# Antibody Fv variants against a Hyphomicrobiales acyl carrier protein

The starting design was an antibody Fv positioned against the C-terminal helix and neighbouring loops of an acyl carrier protein from Hyphomicrobiales. All structures and binding effects described here were predicted by computation, not measured experimentally.

Target sequence: MDKQADVISRLQAIFREELDLPNLQISPQSTPDDVDGWDSLATIRIVAAVEREFDREFEAAQIESIRSVADLISMIAA

Starting design: VH: QVQLVQSGAEVKKPGASVKVSCKASGYTFSRGRLNWVRQAPGQGLEWMGEIIPIFGIAYYDEKFQGRVTMTRDTSISTAYMELSRLRSDDTAVYYCARVGELGHRNFDYWGQGTTVTVSS VL: DIQMTQSPSFLSASVGDRVTITCRASQSIKDYLAWYQQKPEKAPKRLIYKASTLDSGVPSRFSGSGSGTEFTLTISSLQPEDFATYYCQQDRNTPLTFGQGTKLEIK

Computed backbone of the complex, before any changes:
């Protein structure tokens, strides 16, 4: 159903909304060090939005392991 | 028994392309992450990129951007790495490798390697 | 890019010796470091990840320590099968980078 670019586009929309950065561009390599405002509280909000968007439930250990957008993509794939 | 079995050795001329395959077994291929790493003769290891097979999302070291394409066919549990516009310094053993743990990008299982020789 | 520098590049030691290989990162990588063993004509084999976690099936004579920018791999009592080249790898940031390798010869 979903195309490869569709997953990144959907994540980008979530990041833009949750970080209030309407022009933000993300890639699988994006990290909290690279993305303005992506701190631990923002991670909680982003994860909640990802869970709704992709109909997933993540364990606390998974959430604590997030270090990049690629980690989020991998969690969605699981 | 996780296994990654790669395609056989290749000899290419400069300017050509090569496509290396990596067939996975012993785990759910679509839920893993695979990386490609190469090693020139007598040299160290060089990371090329990663593919997330379920979505076909790949990203690369910038030095290969524009020359490398990483793809997969989930129906046969196989990942591919294609390198174009080959030159002699692309001569190397090319490995596929599986990420072991979420949040880390180090590799618990490796393919046997595919030797690619680029010579005029 | 994070550069990884290993020392020594070459090491000769006897069976039973304790050997230490050092890996330095150009900036902090916390504990995002792995160690690999590679024998001639073989793929690398992961020994240690997360700086100090020993991989399954790896003999207990191997150990890793360190955090931040300085890391060590120690073999407490060298065995004949430990003849290999050893690589460290950081996995905190892309591009993922490896040390240049340490070739260990057994006499």
């Amino acid at each position: 159903m979903d195309k490869q670019a569709d997953v990144i586009s959907r994540l980008q929309a979530i990041f833009r909304e949750e970080l209030d950065l309407p022009n933000l561009q993300i890639s699988p390599q994006s990290t909290p060090d690279d993305v303005d405002g992506w701190d631990s509280l923002a991670t909680i909000r982003i994860v909640a939005a990802v869970e709704r968007e992709f109909d997933r439930e993540f364990e606390a250990a998974q959430i604590e392991s997030i270090r990049s957008v690629a980690d989020l993509i991998s969690m969605i794939a699981a | 028994q996780v296994q990654l079995v790669q395609s056989g050795a290749e000899v290419k001329k400069p300017g050509a392309s090569v496509k290396v395959s990596c067939k996975a077994s012993g785990y759910t291929f679509s839920r893993g992450r695979l990386n490609w790493v190469r090693q020139a003769p007598g040299q160290g290891l060089e990371w090329m990129g990663e593919i997330i097979p379920i979505f076909g999302i790949a990203y690369y070291d910038e030095k290969f951007q524009g020359r490398v394409t990483m793809t997969r066919d989930t129906s046969i549990s196989t990942a591919y790495m294609e390198l174009s516009r080959l030159r002699s310094d692309d001569t190397a053993v090319y490995y596929c490798a599986r990420v072991g743990e979420l949040g880390h990008r180090n590799f618990d299982y490796w393919g046997q390697g595919t030797t690619v020789t680029v010579s005029s | 890019d994070i550069q990884m520098t290993q020392s020594p590049s070459f090491l000769s030691a006897s069976v039973g010796d304790r050997v230490t290989i050092t890996c330095r990162a150009s900036q902090s990588i916390k504990d995002y470091l792995a160690w690999y063993q590679q024998k001639p004509e073989k793929a690398p084999k992961r020994l240690i990840y997360k700086a100090s976690t020993l991989d399954s099936g790896v003999p207990s004579r191997f150990s890793g320590s360190g955090s931040g920018t300085e890391f060590t791999l120690t073999i407490s009592s060298l065995q004949p099968e430990d003849f290999a080249t050893y690589y460290c790898q950081q996995d905190r940031n892309t591009p993922l980078t490896f040390g240049q390798g340490t070739k260990l010869e057994i006499k």

Residues are numbered sequentially along each chain, not by an antibody scheme. Heavy-chain Ile52, Ile54, Phe55, Ile57 and Tyr59, all in CDR-H2, covered a largely nonpolar patch around target Ile73. Beside them, heavy-chain Arg33 in CDR-H1 paired with target Asp71, and Leu102 in CDR-H3 lay against target Gln62, Ser65, Asp71 and Met75. The light chain reached target Gln29, Asp33 and Arg67. Each mutant was made from, and compared with, the best design so far, called the incumbent.

## 1. Heavy-chain I52V + I57F + Y59D

Ile52 had touched target Ala70 and Ile73; Ile57, target Gln4, Ile8, Pro28 and Ile73; and Tyr59, target Pro28, Gln29 and Ala70. The mutant came out behind the starting design in the prediction. It had no reliable pose. Reshaping the nonpolar surface while adding a charge may have spoiled the fit.

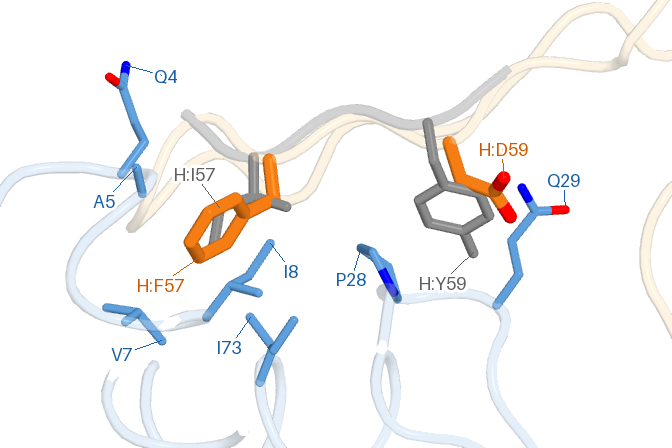
Heavy-chain I57F + Y59D overlaid on the earlier pose, with old side chains gray, new ones orange, and target residues including Ile8, Pro28 and Gln29 blue. The close-ups each come from a single predicted structure, whose polar contacts are dashed; a bond that most other predictions lack is treated as absent in the text.

## 2. Heavy-chain R33Q + F55M

Arg33 had touched target Ala70 and formed a salt bridge with Asp71, while Phe55 rested on target Val7, Ile73, Ile76 and Ala77. The pair was predicted to destabilize the complex. New contacts were uncertain, but losing the charge, the aromatic ring or both could account for this.

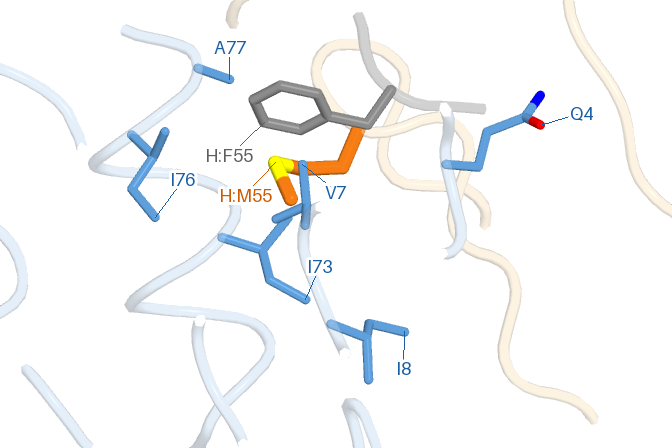
Heavy-chain F55M overlaid on the earlier pose near target Val7, Ile73, Ile76 and Ala77.

## 3. Heavy-chain Y59F

This mutation removed only the hydroxyl from the ring lying on target Pro28, Gln29 and Ala70. It was expected to hurt, and no dependable pose emerged. The hydroxyl apparently mattered, although the original contacts included no hydrogen bond to explain why.

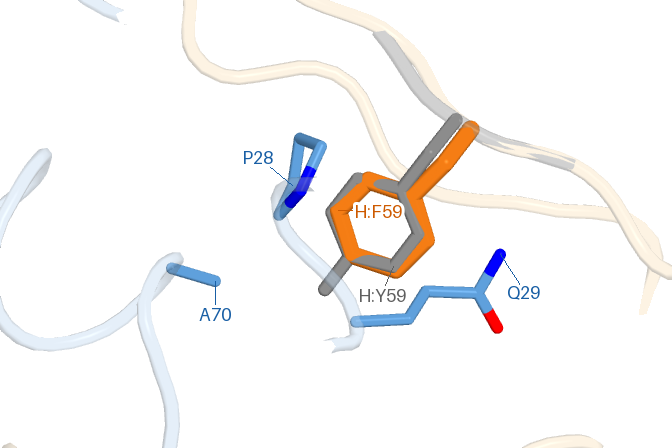
Heavy-chain Y59F with target Pro28, Gln29 and Ala70.

## 4. Heavy-chain I57H + light-chain T94Q

Ile57 had sat among target Gln4, Ile8, Pro28 and Ile73, and Thr94 in CDR-L3 had hydrogen-bonded to target Gln29. The prediction put this mutant behind and left its placement uncertain. Histidine may have been too polar for the patch, or glutamine too long to preserve the bond.

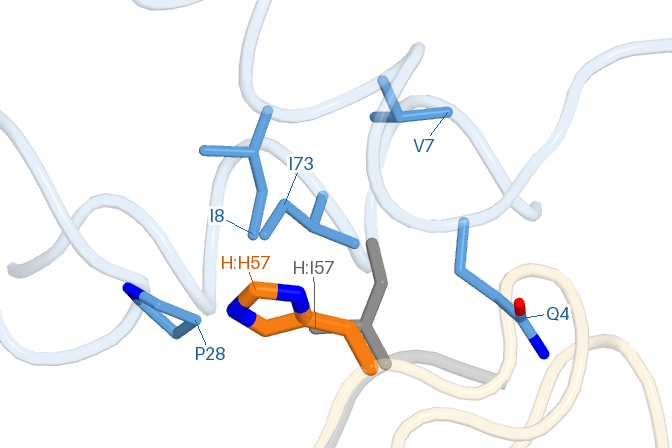
Heavy-chain I57H overlaid on the earlier pose near target Ile8, Pro28 and Ile73.

## 5. Heavy-chain I57Q

Here the same isoleucine, bridging target Ile8, Pro28 and Ile73, was replaced alone. Glutamine was predicted to destabilize the complex. No pose could be trusted, but an amide would probably pay for shedding water without finding partners among these nonpolar side chains.

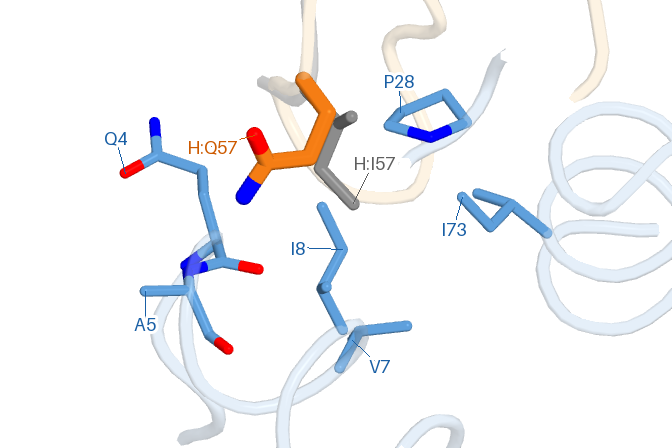
Heavy-chain I57Q overlaid on the earlier pose near target Gln4, Ile8, Pro28 and Ile73.

## 6. Heavy-chain F55L + R105Q + light-chain T94N

Phe55 had covered the patch around target Ile76, Arg105 in CDR-H3 had grazed target Ser68, and Thr94 had bonded to target Gln29. Together the mutations were expected to hurt. The binding geometry was unresolved. Leucine may have covered less surface than the ring, though its effect was not isolated.

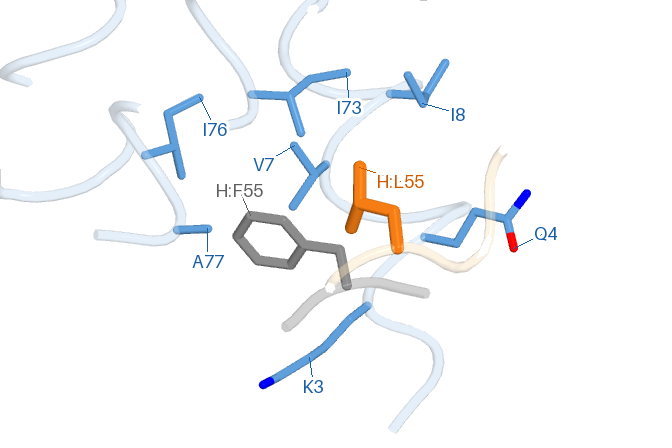
Heavy-chain F55L with target residues including Val7, Ile73 and Ile76.

## 7. Heavy-chain S30F + G56Y + I57L

Ser30 had made no lasting contact, Gly56 had brushed target Gln4, and Ile57 had nestled against target Ile8, Pro28 and Ile73. This mutant came out behind in the prediction, without a credible pose. Replacing glycine might have strained CDR-H2, or leucine's different branching might have fitted poorly.

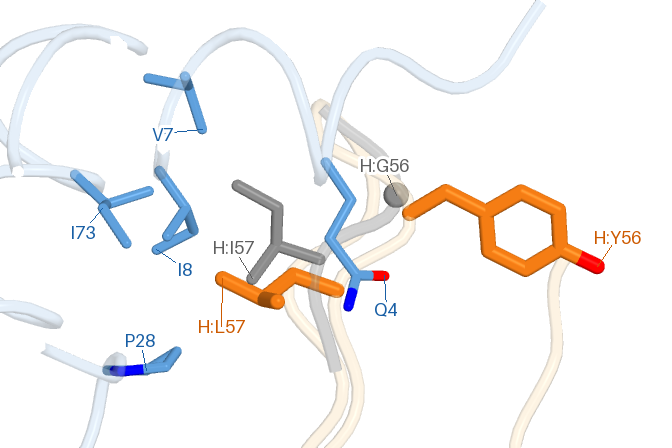
Heavy-chain G56Y + I57L with target residues including Gln4, Ile8 and Pro28.

## 8. Light-chain R92W

Arg92 in CDR-L3 had formed a salt bridge with target Asp33. Tryptophan was predicted to stabilize the complex, and this mutant replaced the starting design as the incumbent. Trp92 lay against target Arg67 and made a backbone hydrogen bond with it, while heavy-chain Leu102 lost contact with target Asp71. Exchanging a positive charge for a ring near the target's arginine plausibly outweighed the lost salt bridge.

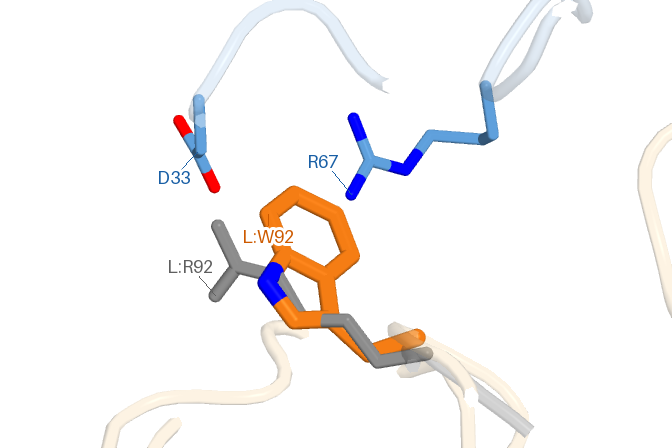
Light-chain R92W with target Asp33 and Arg67.

## 9. Heavy-chain Y59S

Tyr59 still rested on target Pro28, Gln29 and Ala70. Serine was expected to hurt, and the Fv could not be placed with confidence. Together with Y59F, this suggested that neither a ring nor a small hydroxyl-bearing side chain could stand in for the whole tyrosine.

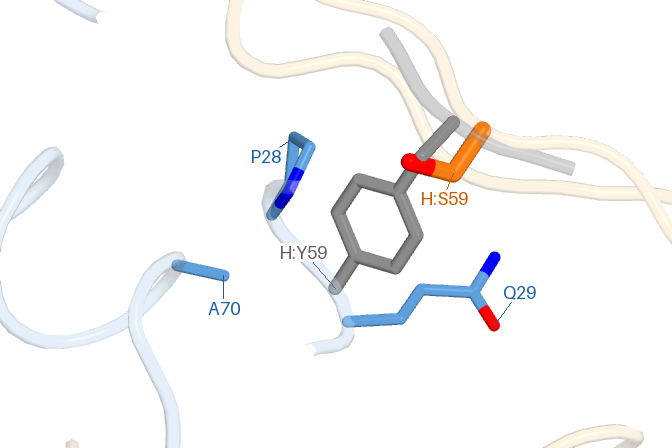
Heavy-chain Y59S with target Pro28, Gln29 and Ala70.

## 10. Heavy-chain I54K + H104N + light-chain W92Y

Ile54 had touched target Ala77, His104 had lacked a steady partner, and Trp92 had engaged target Arg67. The mutant came out far ahead in the prediction and became the incumbent.

Lys54 kept the contact with target Ala77, despite approaching the like-charged Arg56. Asn104 remained unengaged, and Tyr92 retained only the backbone hydrogen bond. Elsewhere, heavy-chain Gly103 gained a backbone hydrogen bond to target Arg67, and heavy-chain Arg105 bonded to target Ser68 while nearing the positive charge of Arg67. A better-seated CDR-H3 may explain the gain, but no single mutation could be credited.

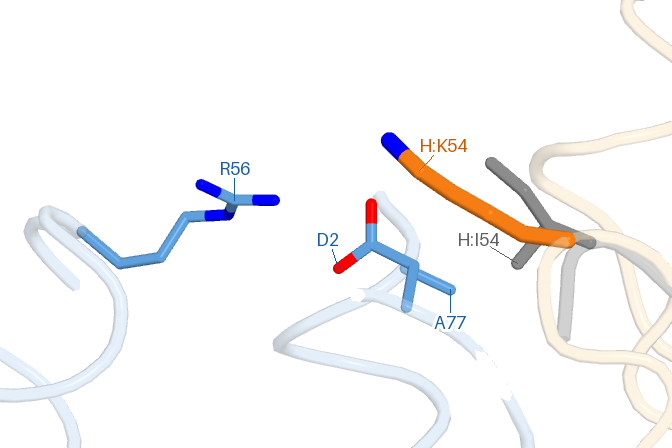
Heavy-chain I54K with target Asp2, Arg56 and Ala77.

## 11. Heavy-chain I52R + F55H

Both original residues had touched target Ile73, with Phe55 also reaching target Val7, Ile76 and Ala77. The pair was predicted to destabilize the complex greatly. No reliable pose was found. Charged and polar groups were probably ill suited to this hydrophobic centre.

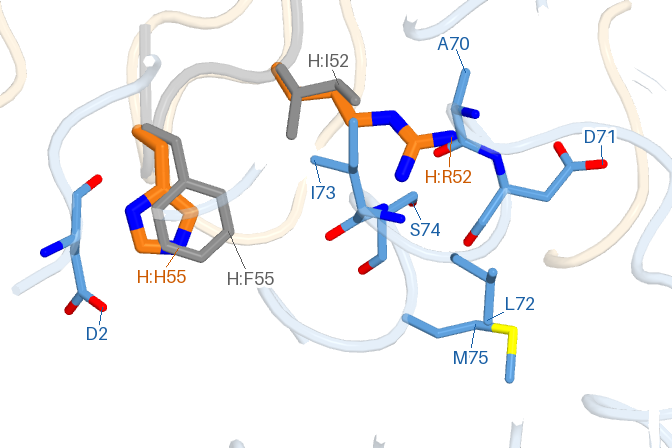
Heavy-chain I52R + F55H overlaid on the earlier pose near target Asp71, Ile73 and Ser74.

## 12. Heavy-chain R33I

In the incumbent, Arg33 paired with target Asp71 and touched Ser74. Isoleucine came out far behind in the prediction. It kept the contact with target Ser74 but could not form the salt bridge, the likeliest cause. Heavy-chain Arg105 shifted its hydrogen bonding from target Ser68 to Ser74 and the Ala70 backbone, and light-chain Thr94 lost its bond to target Gln29.

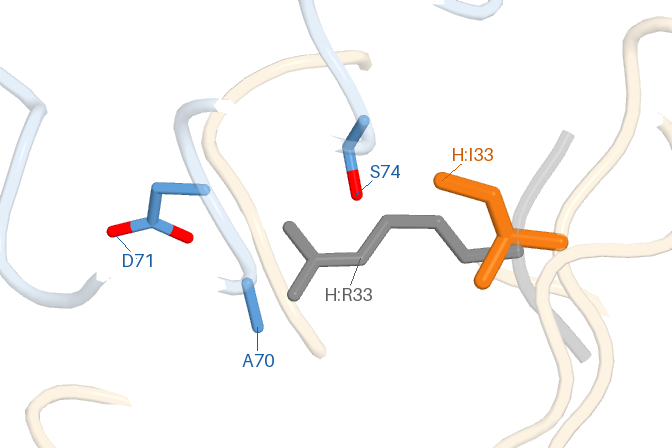
Heavy-chain R33I with target Ala70, Asp71 and Ser74.

## 13. Heavy-chain K54Y + F55N + I57S

Lys54 had lain on target Ala77 near Arg56, while Phe55 and Ile57 shared the patch around target Val7 and Ile73. The combination was expected to hurt severely. Its contacts could not be established, but two smaller, polar replacements probably gave up much of the hydrophobic packing.

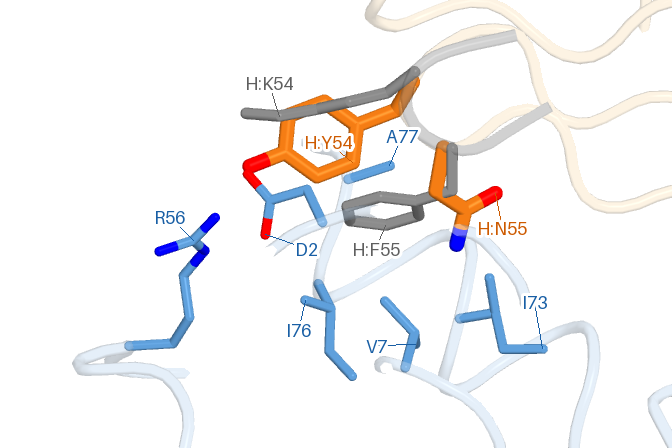
Heavy-chain K54Y + F55N overlaid on the earlier pose near target Arg56, Ile73 and Ala77.

## 14. Heavy-chain L102P + light-chain Y92E

Leu102 had rested on target Gln62, and Tyr92 had made the backbone hydrogen bond to target Arg67. This mutant came out ahead in the prediction, and both mutations were carried forward. The new residues only grazed those same partners, so the contacts did not explain the gain. Proline may have stiffened CDR-H3, or glutamate may have complemented the positive charge of target Arg67.

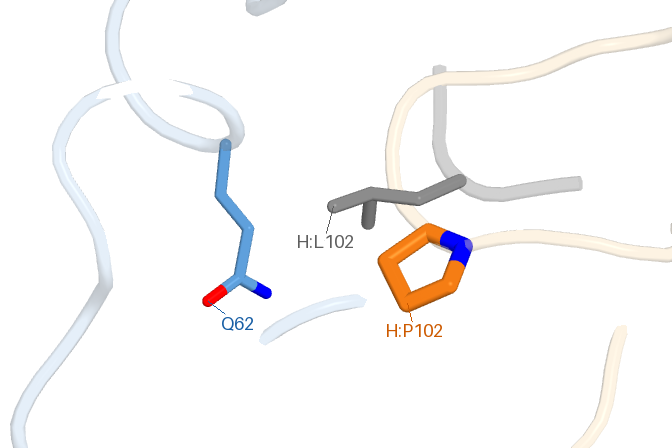
Heavy-chain L102P with target Gln62.

## 15. Heavy-chain R33Y

Arg33 still bridged to target Asp71 and touched Ser74. Tyrosine was predicted to destabilize the complex greatly. The Fv adopted a different pose, with Tyr33 against target Arg52, suggesting that the salt bridge had helped set its orientation.

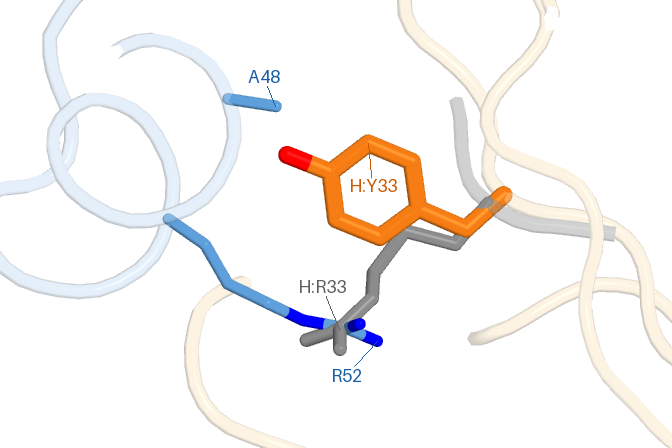
Heavy-chain R33Y near target Ala48 and Arg52, with the old binder overlaid on the new pose.

## The final design and what the predictions favored

Mutant 14 was the best overall, far ahead of the starting design in the prediction and with a confidently modelled interface. It carried heavy-chain I54K + L102P + H104N and light-chain R92E.

Final design: VH: QVQLVQSGAEVKKPGASVKVSCKASGYTFSRGRLNWVRQAPGQGLEWMGEIIPKFGIAYYDEKFQGRVTMTRDTSISTAYMELSRLRSDDTAVYYCARVGEPGNRNFDYWGQGTTVTVSS VL: DIQMTQSPSFLSASVGDRVTITCRASQSIKDYLAWYQQKPEKAPKRLIYKASTLDSGVPSRFSGSGSGTEFTLTISSLQPEDFATYYCQQDENTPLTFGQGTKLEIK

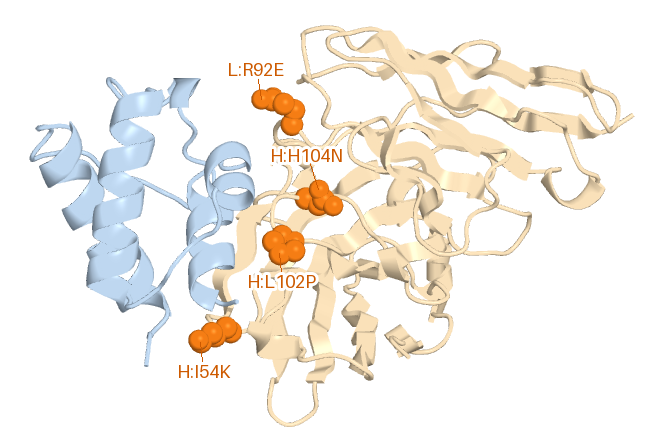
The final complex, with the target pale blue, the binder pale orange, and side chains differing from the start as orange spheres.

The predictions favored a hydrophobic CDR-H2 over target Val7, Ile8, Pro28, Ile73 and Ile76, supplied by heavy-chain Ile52, Phe55 and Ile57, with Tyr59 alongside. Positions 57 and 59 were supported by single mutations, and 52 and 55 only by combinations. Target Asp71 was best served by arginine at heavy-chain position 33, joined in the final model by a salt bridge from heavy-chain Arg105.

Around target Arg67 and Ser68, the favored design made hydrogen bonds through heavy-chain Gly103 and Arg105 and light-chain Asp91. Light-chain position 92 preferred tryptophan to arginine and accepted tyrosine or glutamate alongside other mutations. The predictions argued against polar or charged residues in the centre of the hydrophobic patch, although lysine was tolerated at its rim, and against trimming heavy-chain Tyr59 or giving up the salt bridge from heavy-chain Arg33.